# Fitting a minibinder to the helices of Skp

A glycine sits in one helix of the target, leaving a gap among larger side chains. The target is Skp from Bacteroidota, a periplasmic chaperone for outer membrane proteins, and its partner is a 63-residue minibinder with three helices.

Target sequence: MKFFKFTFVALMLLVATATASAQKFGYVNSAELLSELPATKAAESNLEGLQKQLQKKGQSLVESFQTDYQTLQTAAQQGTLSPKQQQEEAAKLQKREEEISSFEQQMMSDLQKKRQELLTPIYDSINNAIKEVAEENGFQFIFDEQVLLYGQDSQDVTSLVRAKLEI

Starting binder: MDYSDELNKLFVEYLKARFSGGDFSEAKRKIKRKIKKLYTEYIDSGGDDSDAINFAIAFKIVA

Here is the predicted structure of the unmutated complex.
């Protein structure tokens, strides 16, 4: 009976050590990989171009409004408009102010949507490379470095993921 | 005080601030409040010149 108890405890310890050694953790600097990809540079260039186009359109709308507002103020002060004409011209400027406001909101939305469209496939490429590294090397978890206060250098898989991305 | 010039300055600031990524609703509330404040000063100063028309136009635009 004592030999069975010793053998059973020894087997339980062996099983416990085997299950403990099955867990493997890594971490990756995904922001570094993102910044190194040529597709990220192309995406940022496209977003900058779109932003400049939209800003130019917005500036033109503001300049046109300013010109017409000053013209209306001058005509009103000179008494060259009837009260009805003044109200009609002011209503046109109100509508244009509303259009400028809508354009600004649409510009912000368009830039955010375009950024997501361009970056999503890049994130997917990085995530797929991380998955391949995990499967090939037996990692159960690979954390983003941004969420870690500390990680041993031997658990950094950034170079392995970089190789998968061919950068 | 040149109220026409002051109203022009308020609209320039308002429209420029919009493209700086500000809150649209807050920017519109702010210009309405500033126009109301300027109008109160105009009324308190006597309020019987051509600037009444300029205030009517400004209020219509931001309505």
């Amino acid at each position: 009976m004592k030999f069975f108890k010793f053998t059973f405890v020894a087997l339980m310890l062996l099983v416990a050590t085997a299950t403990a050694s099955a867990q493997k953790f890594g971490y990756v600097n995904s922001a570094e990989l993102l910044s190194e990809l040529p597709a990220t540079k192309a995406a940022e260039s496209n977003l900058e171009g779109l932003q400049k186009q939209l800003q130019k359109k917005g500036q033109s709308l503001v300049e046109s409004f300013q010109t017409d507002y000053q013209t209306l103020q001058t005509a009103a002060q000179q008494g060259t408009l009837s009260p009805k004409q003044q109200q009609e011209e002011a209503a046109k400027l109100q509508k244009r102010e509303e259009e400028i406001s809508s354009f600004e909101q649409q510009m912000m939305s368009d830039l955010q949507k375009k950024r997501q469209e361009l970056l999503t496939p890049i994130y997917d490429s990085i995530n797929n490379a991380i998955k391949e590294v995990a499967e090939e090397n037996g990692f159960q978890f690979i954390f983003d470095e941004q969420v870690l206060l500390y990680g041993q250098d031997s658990q950094d898989v950034t170079s392995l993921v970089r190789a998968k991305l061919e950068i | 005080m040149d109220y026409s010039d002051e109203l022009n300055k308020l609209f320039v600031e308002y429209l420029k601030a919009r493209f700086s990524g500000g809150d649209f609703s807050e920017a519109k509330r702010k210009i309405k409040r500033k126009i109301k404040k300027l109008y109160t000063e105009y009324i308190d100063s006597g309020g019987d010149d051509s600037d009444a028309i300029n205030f009517a136009i400004a209020f219509k635009i931001v309505a």

Every structure and effect on binding here is a model's prediction, presumably reasonable but never measured. Each round makes replacements in the best design so far, called the reference.

## The faces of helices 1 and 2

How does L7F + F24I fare against the starting design?

It ranks lower. Binder Leu7 originally grazes target Tyr69 and Gln73, while Phe24 rests against target Ser101 and Gln105. The variant cannot be placed reliably, so its contacts are unknown and neither replacement can be singled out.

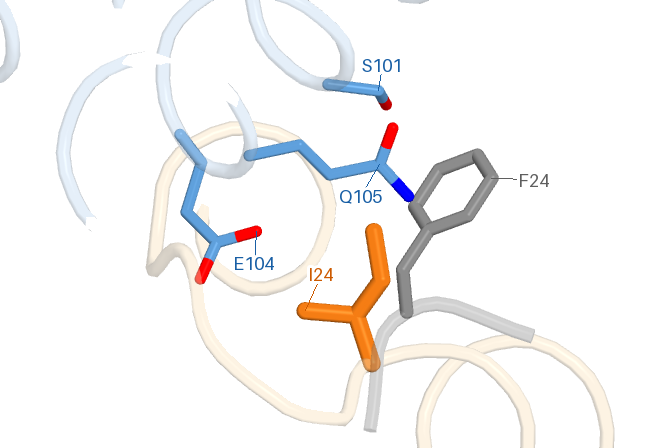
F24I overlaid on the reference pose near target Ser101, Glu104 and Gln105, with the old side chain gray, the new one orange and target residues blue. Throughout, dashed lines are the polar contacts of just the one model drawn; the text follows the consensus of the predictions, so the two can differ.

What does F11L + G21R do?

It ranks about level, and the reference stays. Leucine at binder position 11 covers target Phe65 and Tyr69 as phenylalanine does, suggesting that a ring is optional. Loop position 21 makes no lasting contact with either side chain.

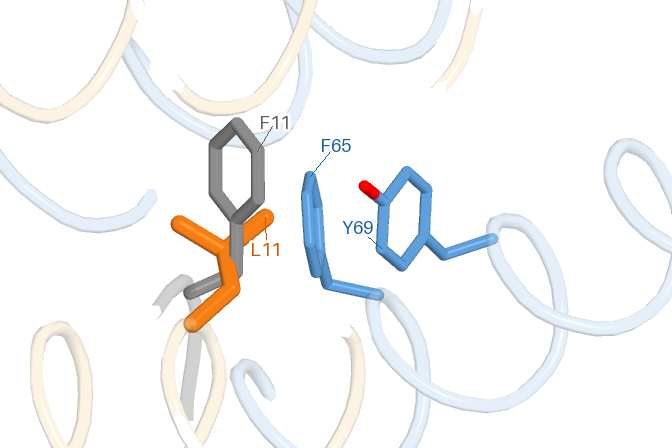
F11L beside target Phe65 and Tyr69.

Where does R18Q + F24Y land?

It comes out far behind in the prediction. Binder Arg18 forms salt bridges with target Glu97 and Glu104, which neutral glutamine cannot do, and tyrosine adds a hydroxyl to the ring lying against target Ser101 and Gln105. Without a dependable pose, the cause stays open.

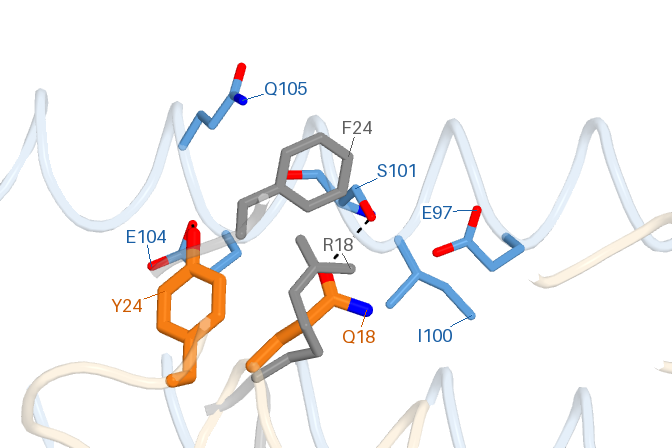
R18Q + F24Y near target Glu97, Ser101, Glu104 and Gln105.

## The end of helix 1 and its surroundings

What follows from N8Q + F19M + I53R?

The variant underperforms badly in silico, with no trustworthy placement. In the reference, binder Phe19 lies over target Gly58, among Val62, Ile100 and Phe103. Flexible methionine may fill that hollow less well, but the round also alters binder Asn8, which hydrogen-bonds to target Gln73, and puts a charge at the lightly engaged position 53.

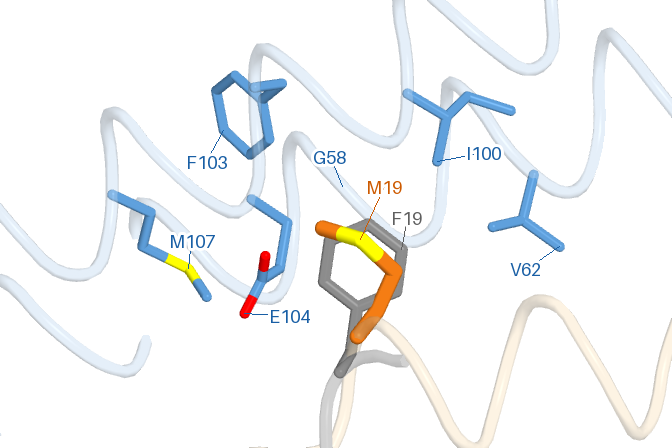
F19M among target Gly58, Val62, Ile100 and Phe103.

How does F19L + I53V + I61M compare?

It ranks far lower, and its pose is uncertain. All three replacements stay hydrophobic, so shape probably matters: binder positions 19 and 53 shrink, and Ile61, which meets target Tyr69 and Leu93, loses its branch.

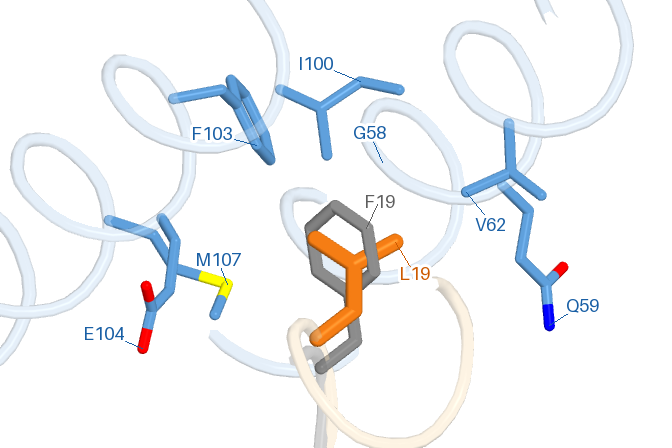
F19L among target Gly58, Val62, Ile100 and Phe103.

What is the effect of D5Q + K16R?

The pair outperforms the reference in silico and is carried forward. Binder position 5 has no stable contact before or after, and Arg16 only brushes target Val62, where lysine had no steady partner. These contacts do not explain the gain.

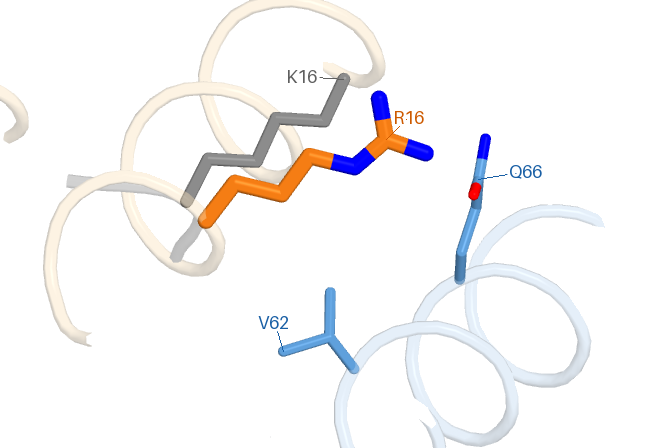
K16R near target Val62 and Gln66.

## Helix 3 and the start of helix 1

Is L7S + K60Y expected to help or hurt?

It is expected to hurt greatly. Binder Lys60 lies against target Ala90 and Ala91, where a ring might fit poorly. Leu7 hardly reaches the target, though serine there could weaken the binder's own helix. No reliable pose is available to check either idea.

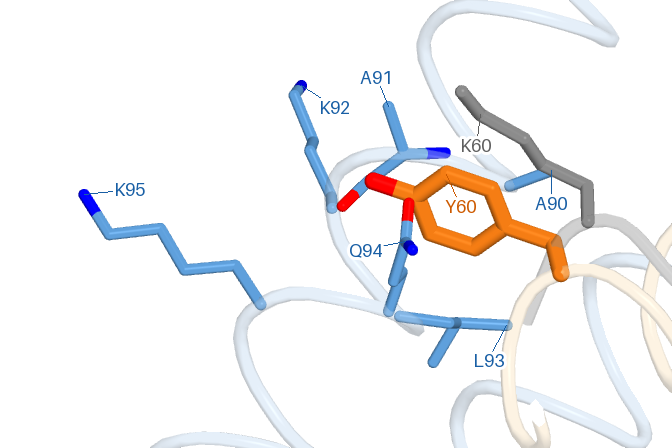
K60Y overlaid on the reference pose near target Ala90, Ala91 and Gln94.

What happens with K28Y + I57L + K60R?

The design ranks much lower and finds no clear placement. Tyrosine cannot keep binder Lys28's salt bridge to target Glu97, while the other replacements reshape side chains touching target Leu72, Ala90 and Ala91. Any of them could be responsible.

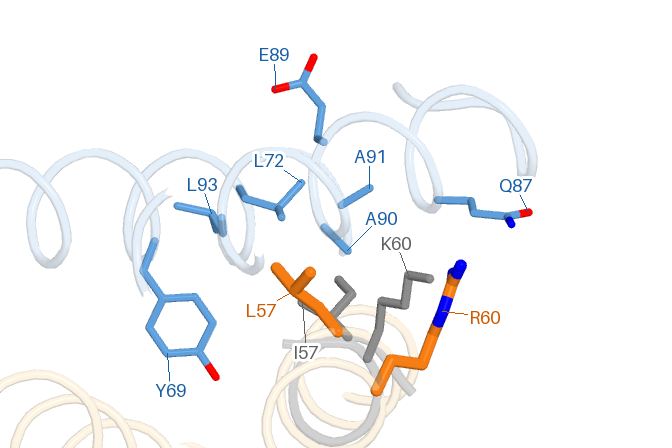
I57L + K60R overlaid on the reference pose near target Leu72, Ala90 and Ala91.

How does the interface respond to N8L + N54F?

The modelled interface improves, and this becomes the reference. Binder Leu8 gives up asparagine's hydrogen bond to target Gln73 but spreads across Gln66, Tyr69 and Gln70. Binder Phe54 settles against target Tyr69, Leu72, Gln73 and Ala76, where asparagine only skimmed the surface. Together they plausibly bury more of the patch around Tyr69.

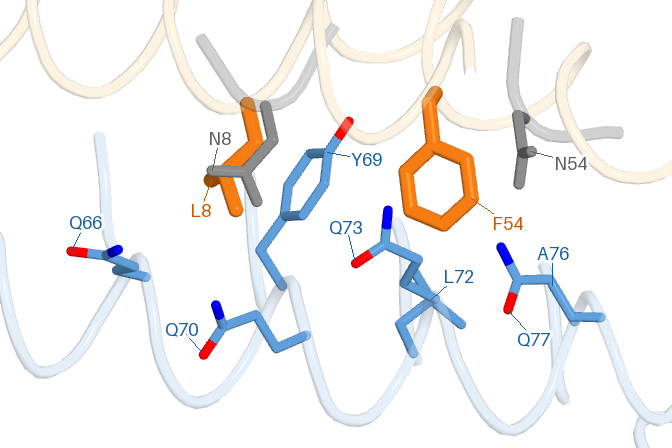
N8L + N54F around target Gln66, Tyr69, Leu72 and Gln73.

## Polar contacts along helix 1

Where does L8M + R18I rank?

It ranks lower. Binder Met8 keeps target Tyr69 and Gln70 but loses Gln66. Ile18 still touches target Glu104, without arginine's salt bridges or its hydrogen bond to Ser101. This round alone cannot separate the two losses.

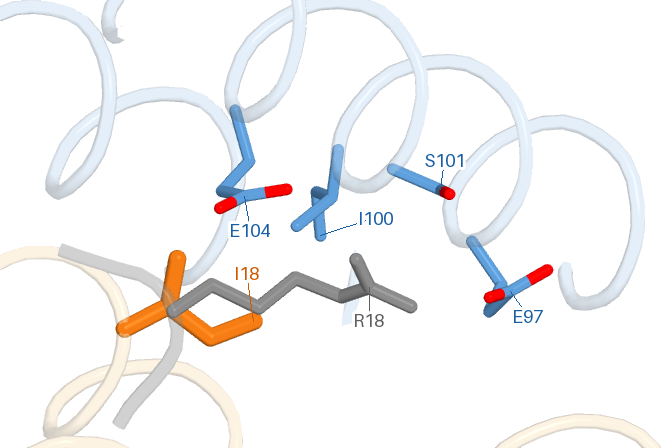
R18I facing target Glu97, Ser101 and Glu104.

What comes of S4A + Q5R + I53P?

The modelled interface deteriorates sharply. In the current reference, binder Ser4 and Gln5 both hydrogen-bond to target Gln73, and both bonds disappear. Pro53 loses most of isoleucine's packing against target Gln86 and Ala90, and may also disturb helix 3.

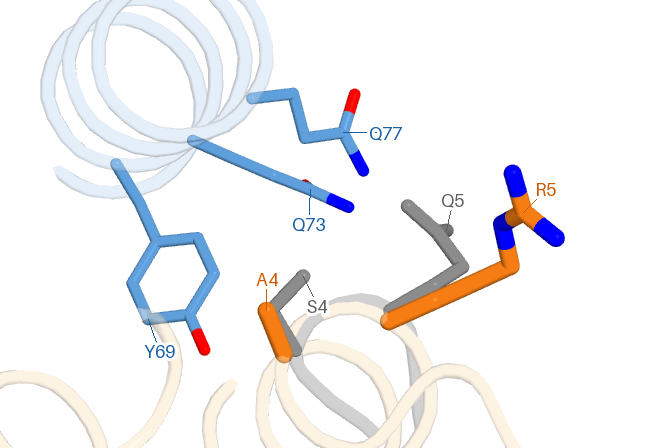
S4A + Q5R near target Tyr69, Gln73 and Gln77.

How does R18L + I57K perform?

It underperforms heavily in silico and cannot be placed with confidence. Leucine removes the binder's charge facing target Glu97 and Glu104, while lysine brings one to where binder Ile57 meets target Ala90. Burying that new charge could be costly.

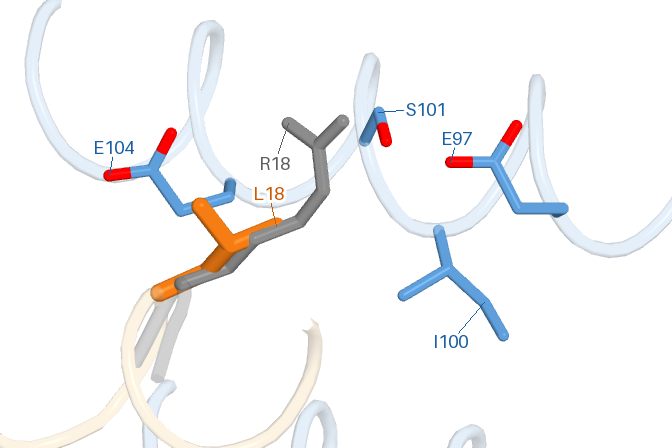
R18L facing target Glu97, Ser101 and Glu104.

## The glycine hollow and the aromatic patch

What does L8I + F19L + F54L bring?

It comes out behind in the prediction. Binder Ile8 loses target Gln66, Leu19 loses target Gln55, Val62 and Met107, and Leu54 loses target Ala76. New contacts elsewhere apparently do not make up for the reduced coverage.

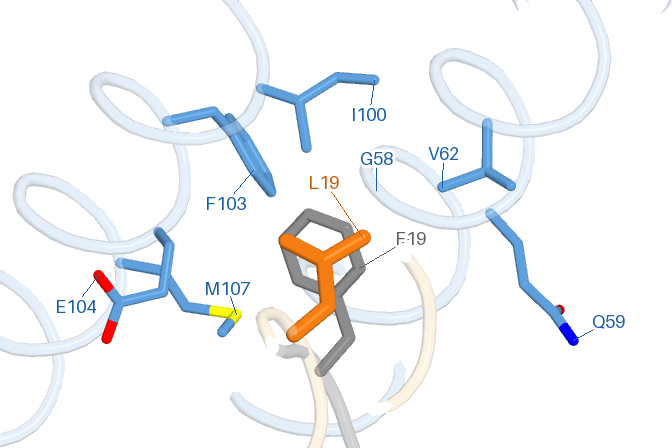
F19L near target Gly58, Val62, Phe103 and Met107.

How does R18I + S20A turn out?

It roughly ties, and is not kept. Binder Ile18 again gives up the salt bridges, and Ala20 loses serine's faint touch on target Gln55. The bridges therefore look dispensable in this setting, which hints that L8M contributed to the earlier decline with R18I.

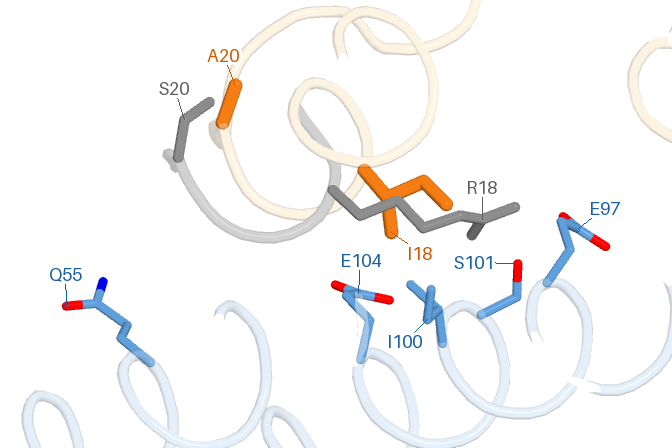
R18I + S20A near target Gln55, Glu97 and Glu104.

What is predicted for F11Y + F19W?

The pair is expected to hurt. Binder Tyr11 retains target Phe65 and Tyr69, while Trp19 stays over target Gly58 but loses Glu104 and the backbone hydrogen bond to Gln55. The larger ring may fit awkwardly, or the new hydroxyl may suit its nonpolar surroundings poorly.

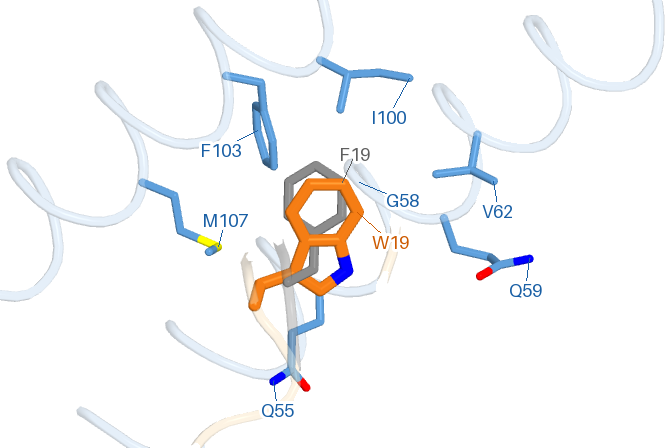
F19W among target Gln55, Gly58, Val62 and Phe103.

Where does F11L + V12P + I61F stand?

It ranks about the same, leaving the reference unchanged. Binder Leu11 keeps target Phe65 but loses Tyr69, and Pro12 touches target Gln66 as valine does. Phe61 adds target Arg96 and Ile100 to isoleucine's contacts, so gains and losses may cancel.

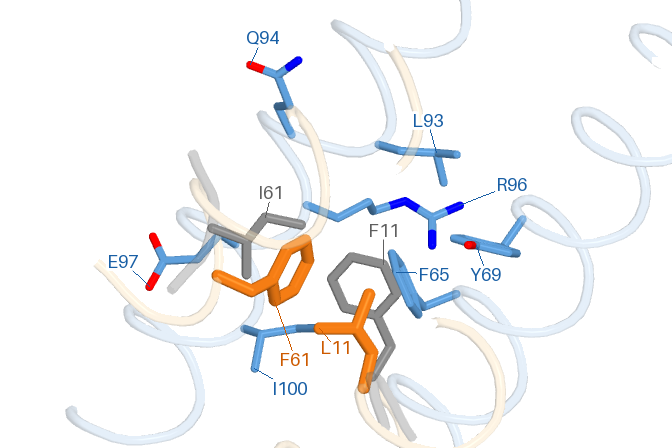
I61F + F11L near target Phe65, Tyr69, Arg96 and Ile100.

## Charges around the interface

What does S25P + S50K + A56E change?

It comes out ahead in the prediction and becomes the reference. Binder Glu56 hydrogen-bonds to target Gln87, where alanine had no lasting contact. Position 25 still has no steady partner, and Lys50, like serine, only grazes target Ala76. The new bond is a plausible contributor, though it is not tested alone.

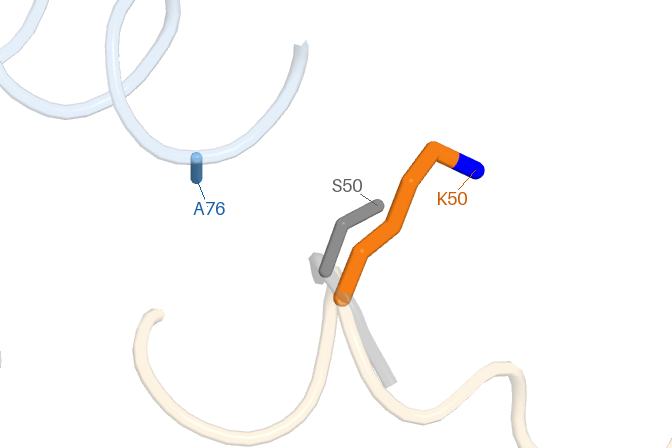
S50K beside target Ala76.

How does R18H + F19R + I61V fare?

It ranks far lower. Binder His18 loses the salt bridges, and although Arg19 forms one with target Glu104, it abandons Ile100, Phe103 and Met107. Binder Val61 no longer reaches target Phe65 or Gln94. A charge pair seems a poor exchange for this nonpolar packing.

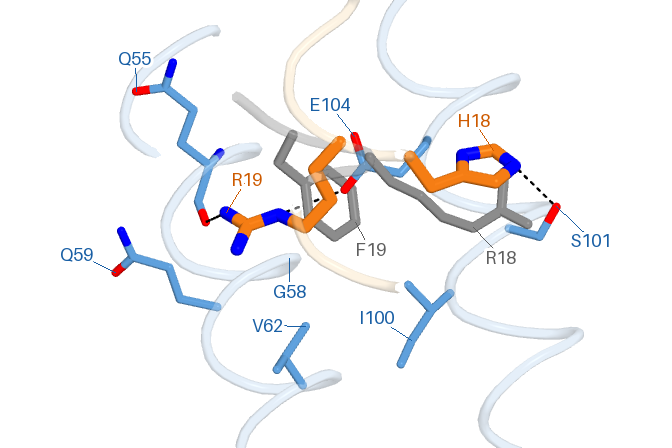
F19R + R18H near target Gly58, Ile100, Ser101 and Glu104.

What results from Q5D + L7K + R18K?

The variant falls far behind in the prediction, with no dependable pose. It alters binder Gln5, which bonds to target Gln73, puts a charge at position 7 near target Tyr69, and shortens the side chain bridging target Glu97 and Glu104. Since position 18 can tolerate isoleucine, the other replacements are reasonable suspects.

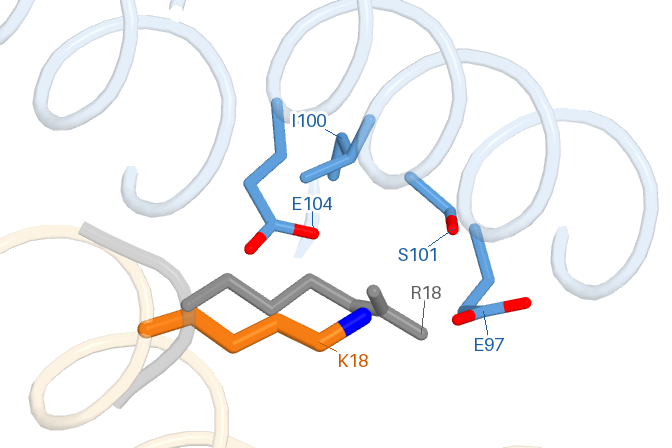
R18K facing target Glu97, Ser101 and Glu104.

## The whole interface

The best design carries D5Q + K16R, N8L + N54F and S25P + S50K + A56E. It ranks far higher than the start, and its interface is predicted with confidence.

Final binder: MDYSQELLKLFVEYLRARFSGGDFPEAKRKIKRKIKKLYTEYIDSGGDDKDAIFFEIAFKIVA

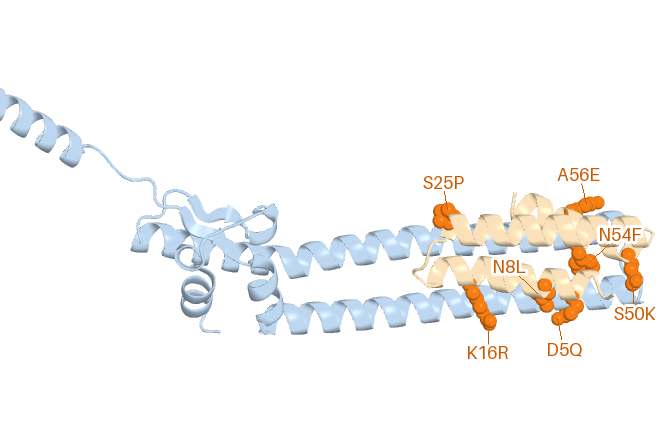
The final complex, with the target pale blue, the binder pale orange and side chains that differ from the start as orange spheres.

The predictions favor hydrophobic coverage of two areas. The hollow at target Gly58 takes binder Phe19, with Leu15 alongside; every variant replacing Phe19 ranks lower, though each also carries other changes. The patch around target Phe65 and Tyr69 takes binder Leu8 and Phe54, phenylalanine or leucine at 11, and a bulky nonpolar residue such as isoleucine or phenylalanine at 61.

Around these, the favored design has polar partners: binder Ser4 and Gln5 for target Gln73, Arg16 for target Gln59, and Glu56 for target Gln87. Binder Arg18 complements target Glu97 and Glu104 but appears replaceable. The predictions argue against combinations that shrink the hydrophobic anchors, remove the hydrogen bonds to Gln73, or put charges at the binder's nonpolar positions 7, 19, 53 and 57.